# Fitting a helix and a strand to a MaoC-like domain

An exposed β-strand poses a chemical problem for a binder. Its backbone offers hydrogen bonds, but water offers them too, so a partner must line up precisely and bury side chains as well. On this target, a MaoC-like domain-containing protein, such a strand lay beside helices and loops that mixed greasy and charged groups.

Target sequence: MAQLLRHVRCMATRVTRLRVGDSAEMRKRFTMEEVKAFAELSGDDNPLHTDQDYAANTRFGKCIVHGVLMNGLISAIMGAKLPGEGTIYLSQEIAFRGPLYVGDEAVARVEVLDIRKDKPVVTFATQCFNSSGDLLMDGKGKVMIPKDTHANSIEQADN

Starting minibinder, 65 residues: MEKMKLTAKFYNSDGEKIGELKLEYDDTPEGDAAALVMVNEKASQLTENDNYVARIKMEFEPIEQ

Predicted starting complex, target first:
């Protein structure tokens, strides 16, 4: 839980150069124990997430993972893989497209869309899919990256 | 200790803004966790039957010392 919420500049590895089109992904299966722990932590005890009988009578039919918890995988990729250590989130837009059922595997993916030349600011496409390949969440994230990573990233990209 | 400001805007499936949350929090893992909890609580508070949160836009900025 806490590692998904950690500030990205405190994470383990750092990419030295970024290119438009670079991508990374992370897979995670959220267990009922994890969903219940987040419900307790967040105070969101809506039975849709934790009560099978209740969820069975909704349009979802089964318990679903909190959308904000699912978005935590995007933050984890940013901090651990791409761009990695030293990354600071500036903004994020999230659209929820479908449910992630408890026990199903999520595949979160980020891709570099744009690297500003005048500032160390990078825009990422962000997506999350279920095990069947259905799109559950998409959006964009803007981050600030270390200045040396940025300098390497804008060096002669169009030669 | 560095501080962060979060502004979160919440939208329903029709694209209408249905809520907003502004927070100041410590730029630490504990502060990040608390901010996420508050965003989730606000999204839950805003959800009513057919008018639930479909989109969230978040802006993060450091607070000058």
């Amino acid at each position: 839980m806490a590692q998904l919420l950690r500030h990205v500049r405190c994470m383990a590895t750092r990419v030295t150069r970024l290119r438009v089109g670079d991508s990374a992904e992370m897979r995670k299966r959220f267990t009922m124990e994890e969903v219940k722990a987040f419900a307790e932590l967040s105070g969101d005890d809506n039975p849709l997430h934790t009560d099978q009988d209740y969820a069975a009578n909704t349009r979802f039919g089964k318990c679903i993972v909190h959308g904000v918890l699912m978005n935590g995988l995007i933050s984890a990729i940013m901090g651990a893989k791409l761009p990695g250590e030293g990354t600071i989130y500036l903004s994020q837009e999230i659209a929820f497209r479908g449910p992630l059922y408890v026990g199903d595997e999520a595949v979160a993916r980020v891709e570099v869309l744009d690297i500003r030349k005048d500032k160390p600011v990078v825009t990422f496409a962000t997506q999350c899919f279920n095990s069947s390949g259905d799109l559950l969440m998409d959006g964009k994230g803007k981050v600030m990256i270390p200045k040396d990573t940025h300098a390497n990233s804008i060096e002669q990209a169009d030669n | 200790m560095e501080k962060m400001k979060l502004t979160a805007k919440f939208y329903n499936s029709d694209g209408e803004k249905i809520g907003e949350l502004k927070l100041e929090y410590d730029d630490t893992p504990e502060g990040d966790a608390a901010a996420l909890v508050m965003v989730n609580e606000k999204a839950s508070q805003l959800t009513e039957n057919d008018n639930y949160v479909a989109r969230i836009k978040m802006e993060f900025e450091p607070i000058e010392q």

All structures and binding outcomes here were computed, not measured in an assay.

Initially, the binder's third strand paired with the target's strand from Leu90 to Phe96, while its helix lay against the target's Phe38, Leu41, Ser42, Asp44 and Val68. Each round mutated the template, meaning the best binder so far, and was judged against it.

## The strand pairing and the neighbouring helix

Round 1 combined p.Val37Tyr and p.Met58Tyr. The binder's helical Val37 had rested on the target's Leu41 and Ser42; Met58 had paired backbones with the target's Gln92 and packed against Gln92 and Ile94. Introducing both was predicted to lower binding, and the template stayed. The variant could not be placed reliably. Either aromatic ring may have been too bulky for its site.

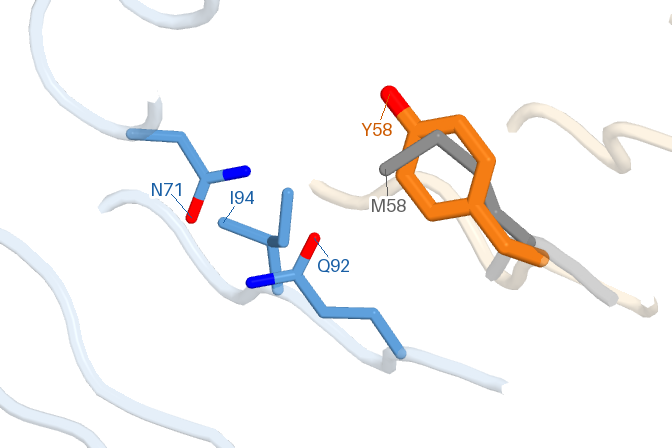
The p.Met58Tyr variant laid onto the earlier pose near target Asn71, Gln92 and Ile94, with the old side chain gray, the new one orange and target residues blue. Here and below, any dashes link polar atoms that lie close in one sampled model; the text counts only contacts that most of the models share.

Round 2 tried p.Met58Val with p.Glu59Tyr, whose original glutamate only grazed the target's Leu90 and Ser91. The predicted effect was unfavorable, and both were dropped. Again no dependable pose emerged. Methionine's flexible chain may fit against the target's Gln92 and Ile94 better than a short branch or a ring, although neither replacement was tested alone.

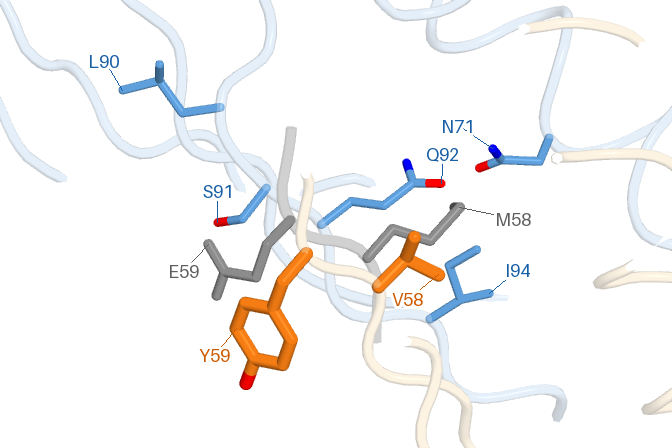
Mutations p.Met58Val and p.Glu59Tyr beside target Asn71, Leu90, Ser91, Gln92 and Ile94.

Round 3 made p.Phe60Ile. The phenylalanine had covered the target's Tyr89, Leu90 and Ser91 and formed a backbone hydrogen bond with Leu90. With this mutation, contact was expected to weaken, so Phe60 stayed. The binder's placement became uncertain. Since isoleucine is also hydrophobic, the ring's broad, flat shape probably mattered.

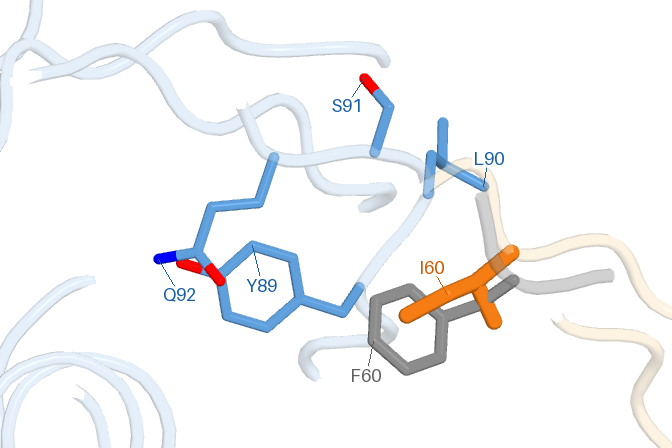
Mutation p.Phe60Ile beside target Tyr89, Leu90, Ser91 and Gln92.

## Around the target's Asp44 and Val68

Round 4 paired p.Asn40Glu with p.Ala54Lys. On the helix, Asn40 had touched the target's Phe38 and hydrogen-bonded to Ser42 and Asp44; on the strand, Ala54 had paired backbones with the target's Phe96. The model estimated that the pair boosted binding, and it became the template.

Glu40 gave up those hydrogen bonds but reached the target's His66 and Val68, bonding to the Val68 backbone. Lys54 added packing and another hydrogen bond at Phe96, and the binder's Arg55 met the target's Glu93. These gains apparently outweighed the like charges now close together: Glu40 near the target's Asp44, and Lys54 near its Arg97. Neither mutation could be credited separately.

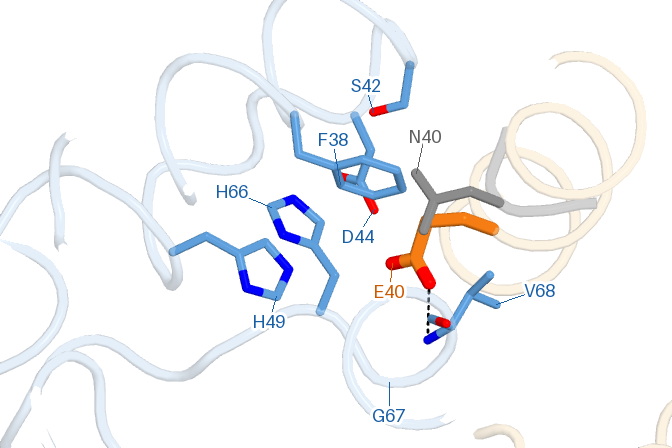
Mutation p.Asn40Glu among target Phe38, Ser42, Asp44, His66 and Val68.

Round 5 introduced p.Ala43Ile and p.Glu48Arg at helix positions with no lasting target contact. Together they increased the binder's predicted affinity and were carried forward. Ile43 brushed the target's Val68, and Arg48 its Gly43 and Asp45. Swapping an acid for a base may have suited that acidic loop, but such faint contacts explained little.

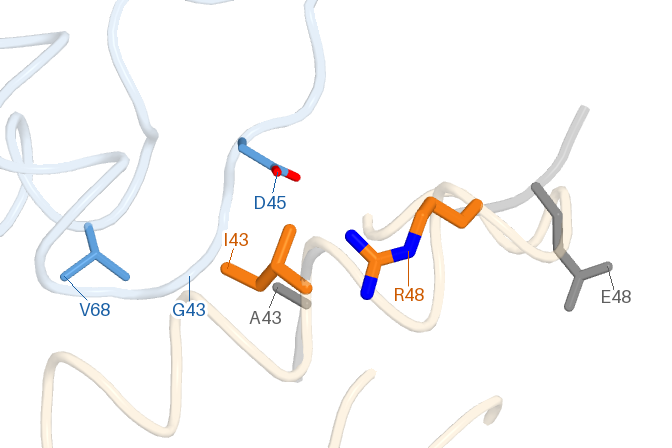
Mutations p.Glu48Arg and p.Ala43Ile near target Gly43, Asp45 and Val68, with the old binder laid onto the new pose.

Round 6 combined p.Glu40Leu with p.Glu59Tyr. Glu40 had been nestled among the target's Phe38, Ser42, Asp44, His66 and Val68, while Glu59 skimmed the target strand. Introducing them sharply lowered predicted binding, and neither was kept. The pose shifted, with Tyr59 lying on the target's Ser91. Leu40 lost Asp44, His66 and the hydrogen bond to Val68, suggesting that this spot wanted a polar group, though the tyrosine could have shared the blame.

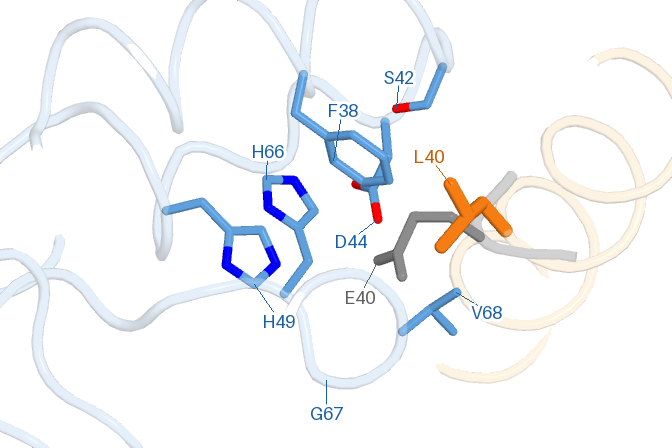
Mutation p.Glu40Leu among target Phe38, Ser42, Asp44, His66 and Val68.

Round 7 brought p.Leu36Val, p.Glu40Arg, p.Glu59Gly and p.Phe60Glu. Leu36 had lightly touched the target's Val68 and Glu59 its strand, while Glu40 and Phe60 held their broader contacts. The computed effect was strongly unfavorable, leaving the template unchanged. No trustworthy complex was obtained. Losing the Phe60 ring was a plausible cause, given round 3, but arginine's bulk or glycine's poor fit to strands could also have contributed.

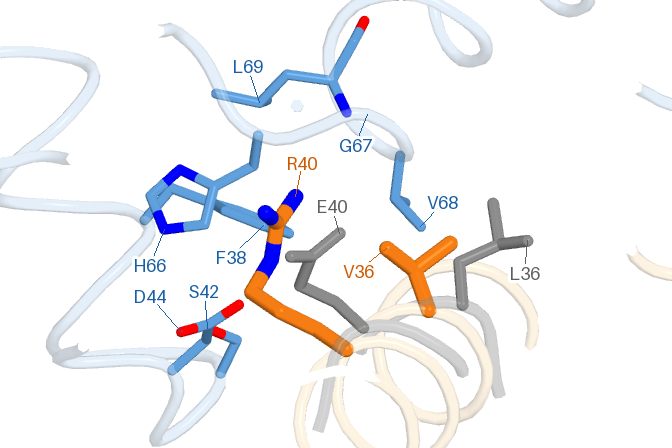
The variant carrying p.Glu40Arg and p.Leu36Val laid onto the earlier pose near target Phe38, Asp44, His66 and Val68.

Round 8 tested p.Val39Leu alone, at a helix position that just reached the target's Val68. Contact was expected to strengthen, and the mutation joined the template. The longer Leu39 settled against Val68, and the binder's Ile56 gained packing on the target's Ile94. Better hydrophobic burial was the likely reason. Glu40 lost its hydrogen bond to Val68, so that bond appeared dispensable.

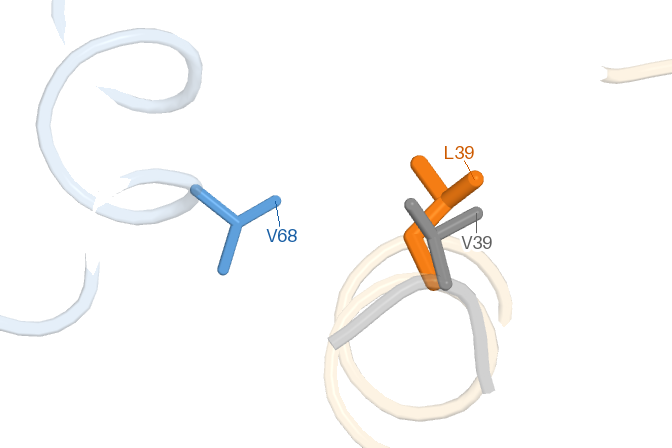
Mutation p.Val39Leu beside target Val68.

## Along the helix face and the strand edge

Round 9 joined p.Ser44His to p.Phe60Val. The binder's Ser44 had sat against the target's Asp44, and Phe60 across its Tyr89 to Ser91. The model estimated greatly diminished binding, and both were discarded. His44 hydrogen-bonded to Asp44 and touched the target's Asn46. Val60 retained the backbone bond and the Tyr89 contact but no longer packed on Leu90 or Ser91, and the binder's Ile56 left the target's Ile94. This again pointed to the missing ring, without clearing the histidine.

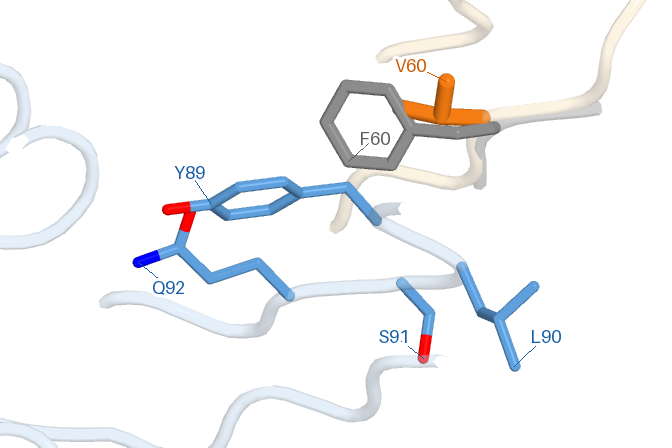
Mutation p.Phe60Val beside target Tyr89, Leu90, Ser91 and Gln92.

Round 10 made p.Glu41Ser, where the helix's glutamate had leaned on the target's Ser42. The change increased predicted affinity and was retained. Ser41 hydrogen-bonded to the backbone of Ser42, although the binder's Glu40 slipped off the target's Val68. A short hydroxyl probably suited this close approach better than a long acid near an acidic loop.

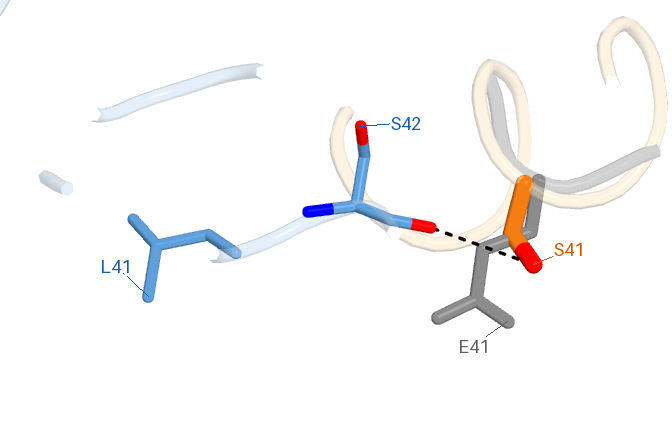
Mutation p.Glu41Ser beside target Leu41 and Ser42.

Round 11 combined p.Ala33Leu and p.Glu40Asp. On the helix, Ala33 had touched the target's Met1, and Glu40 its Phe38, Ser42, Asp44 and His66. Introducing the pair left predicted binding about the same, so the template stood. Leu33 reached the target's Phe38 and Leu41, Asp40 traded Ser42 for Val68, and the binder's Ser44 hydrogen-bonded to the target's Asp44. The shorter acid seemed tolerable, unless a gain at one position masked a loss at the other.

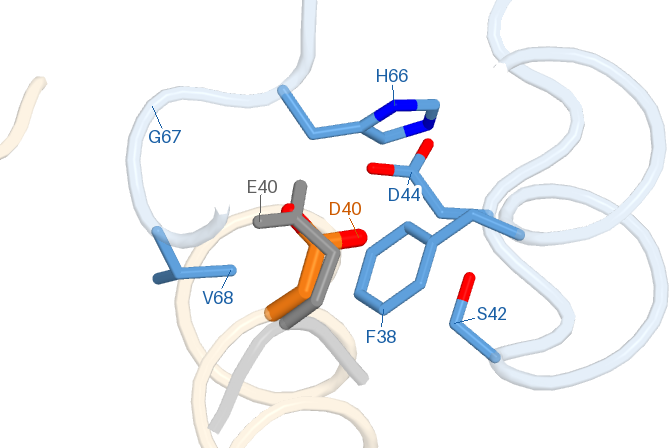
Mutation p.Glu40Asp among target Phe38, Ser42, Asp44, His66 and Val68.

Round 12 tested p.Glu59Asp, at the strand position that skimmed the target's Leu90 and Ser91. The predicted effect was neutral, and it was not adopted here. Asp59 made the same faint contacts, while the binder's Glu40 regained the target's Val68. Shortening a largely uninvolved side chain presumably changed little.

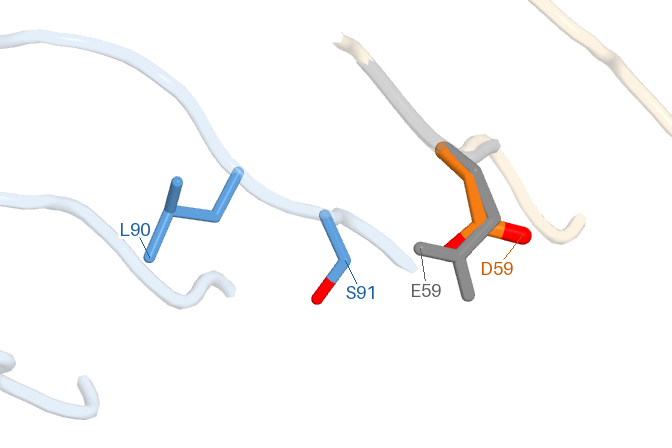
Mutation p.Glu59Asp beside target Leu90 and Ser91.

Round 13 brought together p.Asp32Lys, p.Ala33Phe, p.Ser44Ala and p.Glu59Asp. Asp32 had lacked a persistent partner; Ala33 had touched the target's Met1, Ser44 its Asp44, and Glu59, faintly, its strand. With these applied, contact was expected to strengthen, and all four entered the template.

Phe33 lay against the target's Phe38 and Leu41, Lys32 grazed its Ser75, and Glu40 returned to its Val68. Ala44 and Asp59 kept their predecessors' partners. Aromatic packing was an appealing explanation, but Phe33 was never tested alone, and Leu33 had reached the same residues without a net gain.

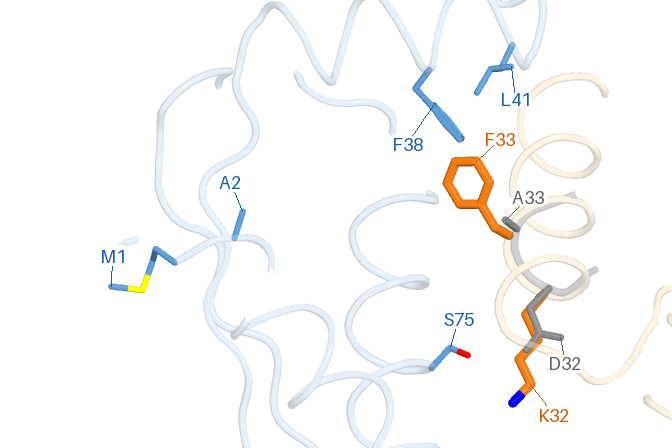
Mutations p.Ala33Phe and p.Asp32Lys near target Met1, Ala2, Phe38, Leu41 and Ser75.

## The binder's first strand, loop and third strand

Round 14 made p.Lys5Arg in the first strand, where lysine had no regular target contact. The model estimated essentially unchanged binding, and Lys5 stayed. Arginine found no partner either, as might be expected for a like-for-like swap away from the interface, though the binder's Phe33 picked up the target's Ala2.

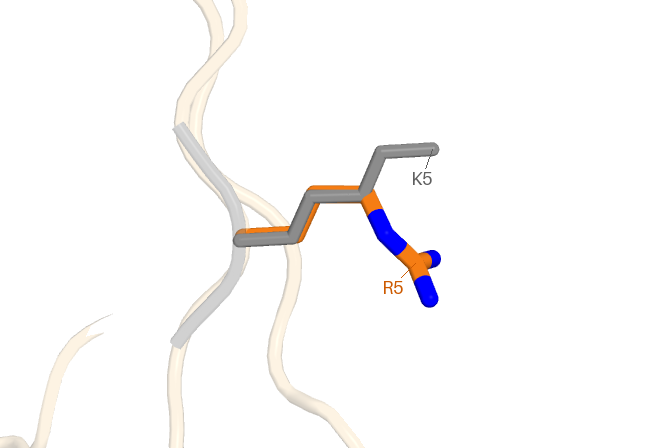
Mutation p.Lys5Arg, with no target residue close enough to be drawn.

Round 15 tried p.Asp27Asn at a loop residue with no stable hold on the target. The change did not appreciably alter predicted affinity and was set aside. Asn27 brushed the target's Thr87 and Ile88, and the binder's Met4 met Ile88. These contacts were probably too peripheral to matter.

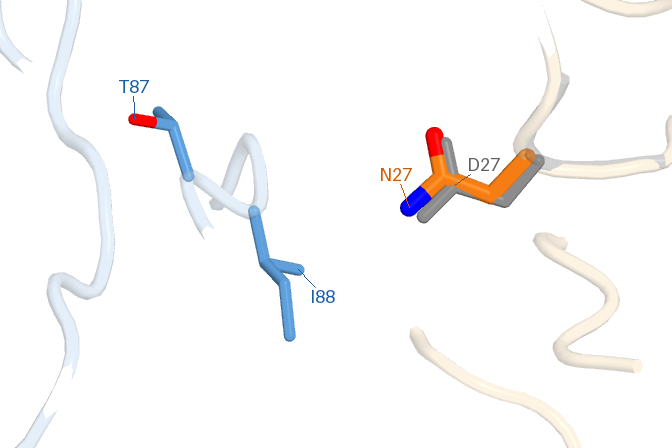
Mutation p.Asp27Asn near target Thr87 and Ile88.

Round 16 tested p.Arg55Ser. This strand arginine had rested on the target's Ala95, close to the similarly charged Arg97. Introducing serine left predicted binding roughly intact, and the template was kept. Ser55 still touched Ala95, while the binder's Lys57 lost the target's Glu93. Any relief from repulsion may have been small or offset by that loss.

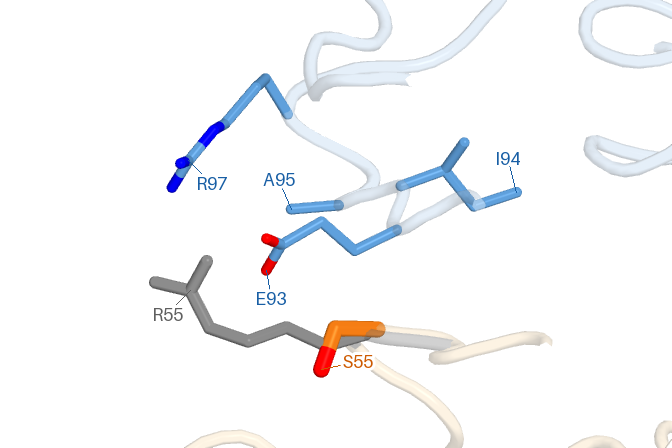
Mutation p.Arg55Ser near target Glu93, Ile94, Ala95 and Arg97.

## The assembled interface

The best design came from round 13 and carried the mutations of rounds 4, 5, 8, 10 and 13. It was predicted to bind far better than the starting design, with a confidently modelled interface.

Final sequence: MEKMKLTAKFYNSDGEKIGELKLEYDDTPEGKFAALVMLESKIAQLTRNDNYVKRIKMDFEPIEQ

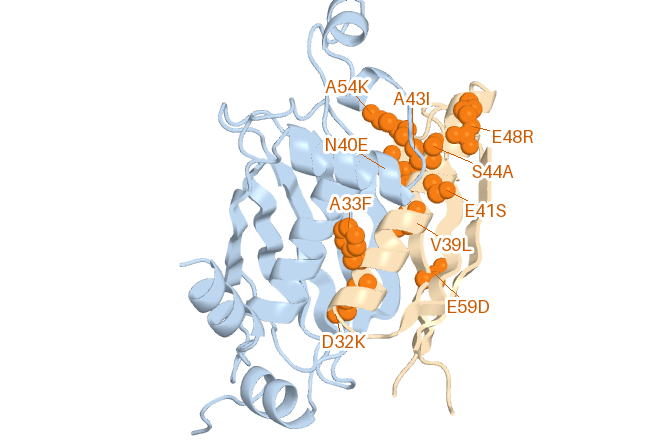
The whole final complex, with the target pale blue, the binder pale orange and side chains that differ from the start shown as orange spheres.

The predictions favored preserving the strand pairing, in which binder residues 54, 56, 58 and 60 hydrogen-bonded to the target's Phe96, Ile94, Gln92 and Leu90. Ile56, Met58 and Phe60 supplied hydrophobic packing. The case for an aromatic ring at 60 was clearest, since every variant lacking it fared worse.

On the binder's helix, the predictions favored hydrophobic side chains at 33, 36 and 37, facing the target's Phe38, Leu41 and Val68. They also preferred leucine to valine at 39, although its Val68 contact was not prominent in the final model. Position 40 suited an acid reaching toward the target's His66, position 41 a small hydrogen-bonding residue at the target's Ser42, and position 44 accommodated a small side chain.

The predictions argued against shrinking Phe60 and, less conclusively because mutations came together, against replacing Met58, placing tyrosine at 37 or 59, or putting leucine or arginine at 40. Nearby like charges were tolerated, and conservative swaps at the margins offered no computed advantage.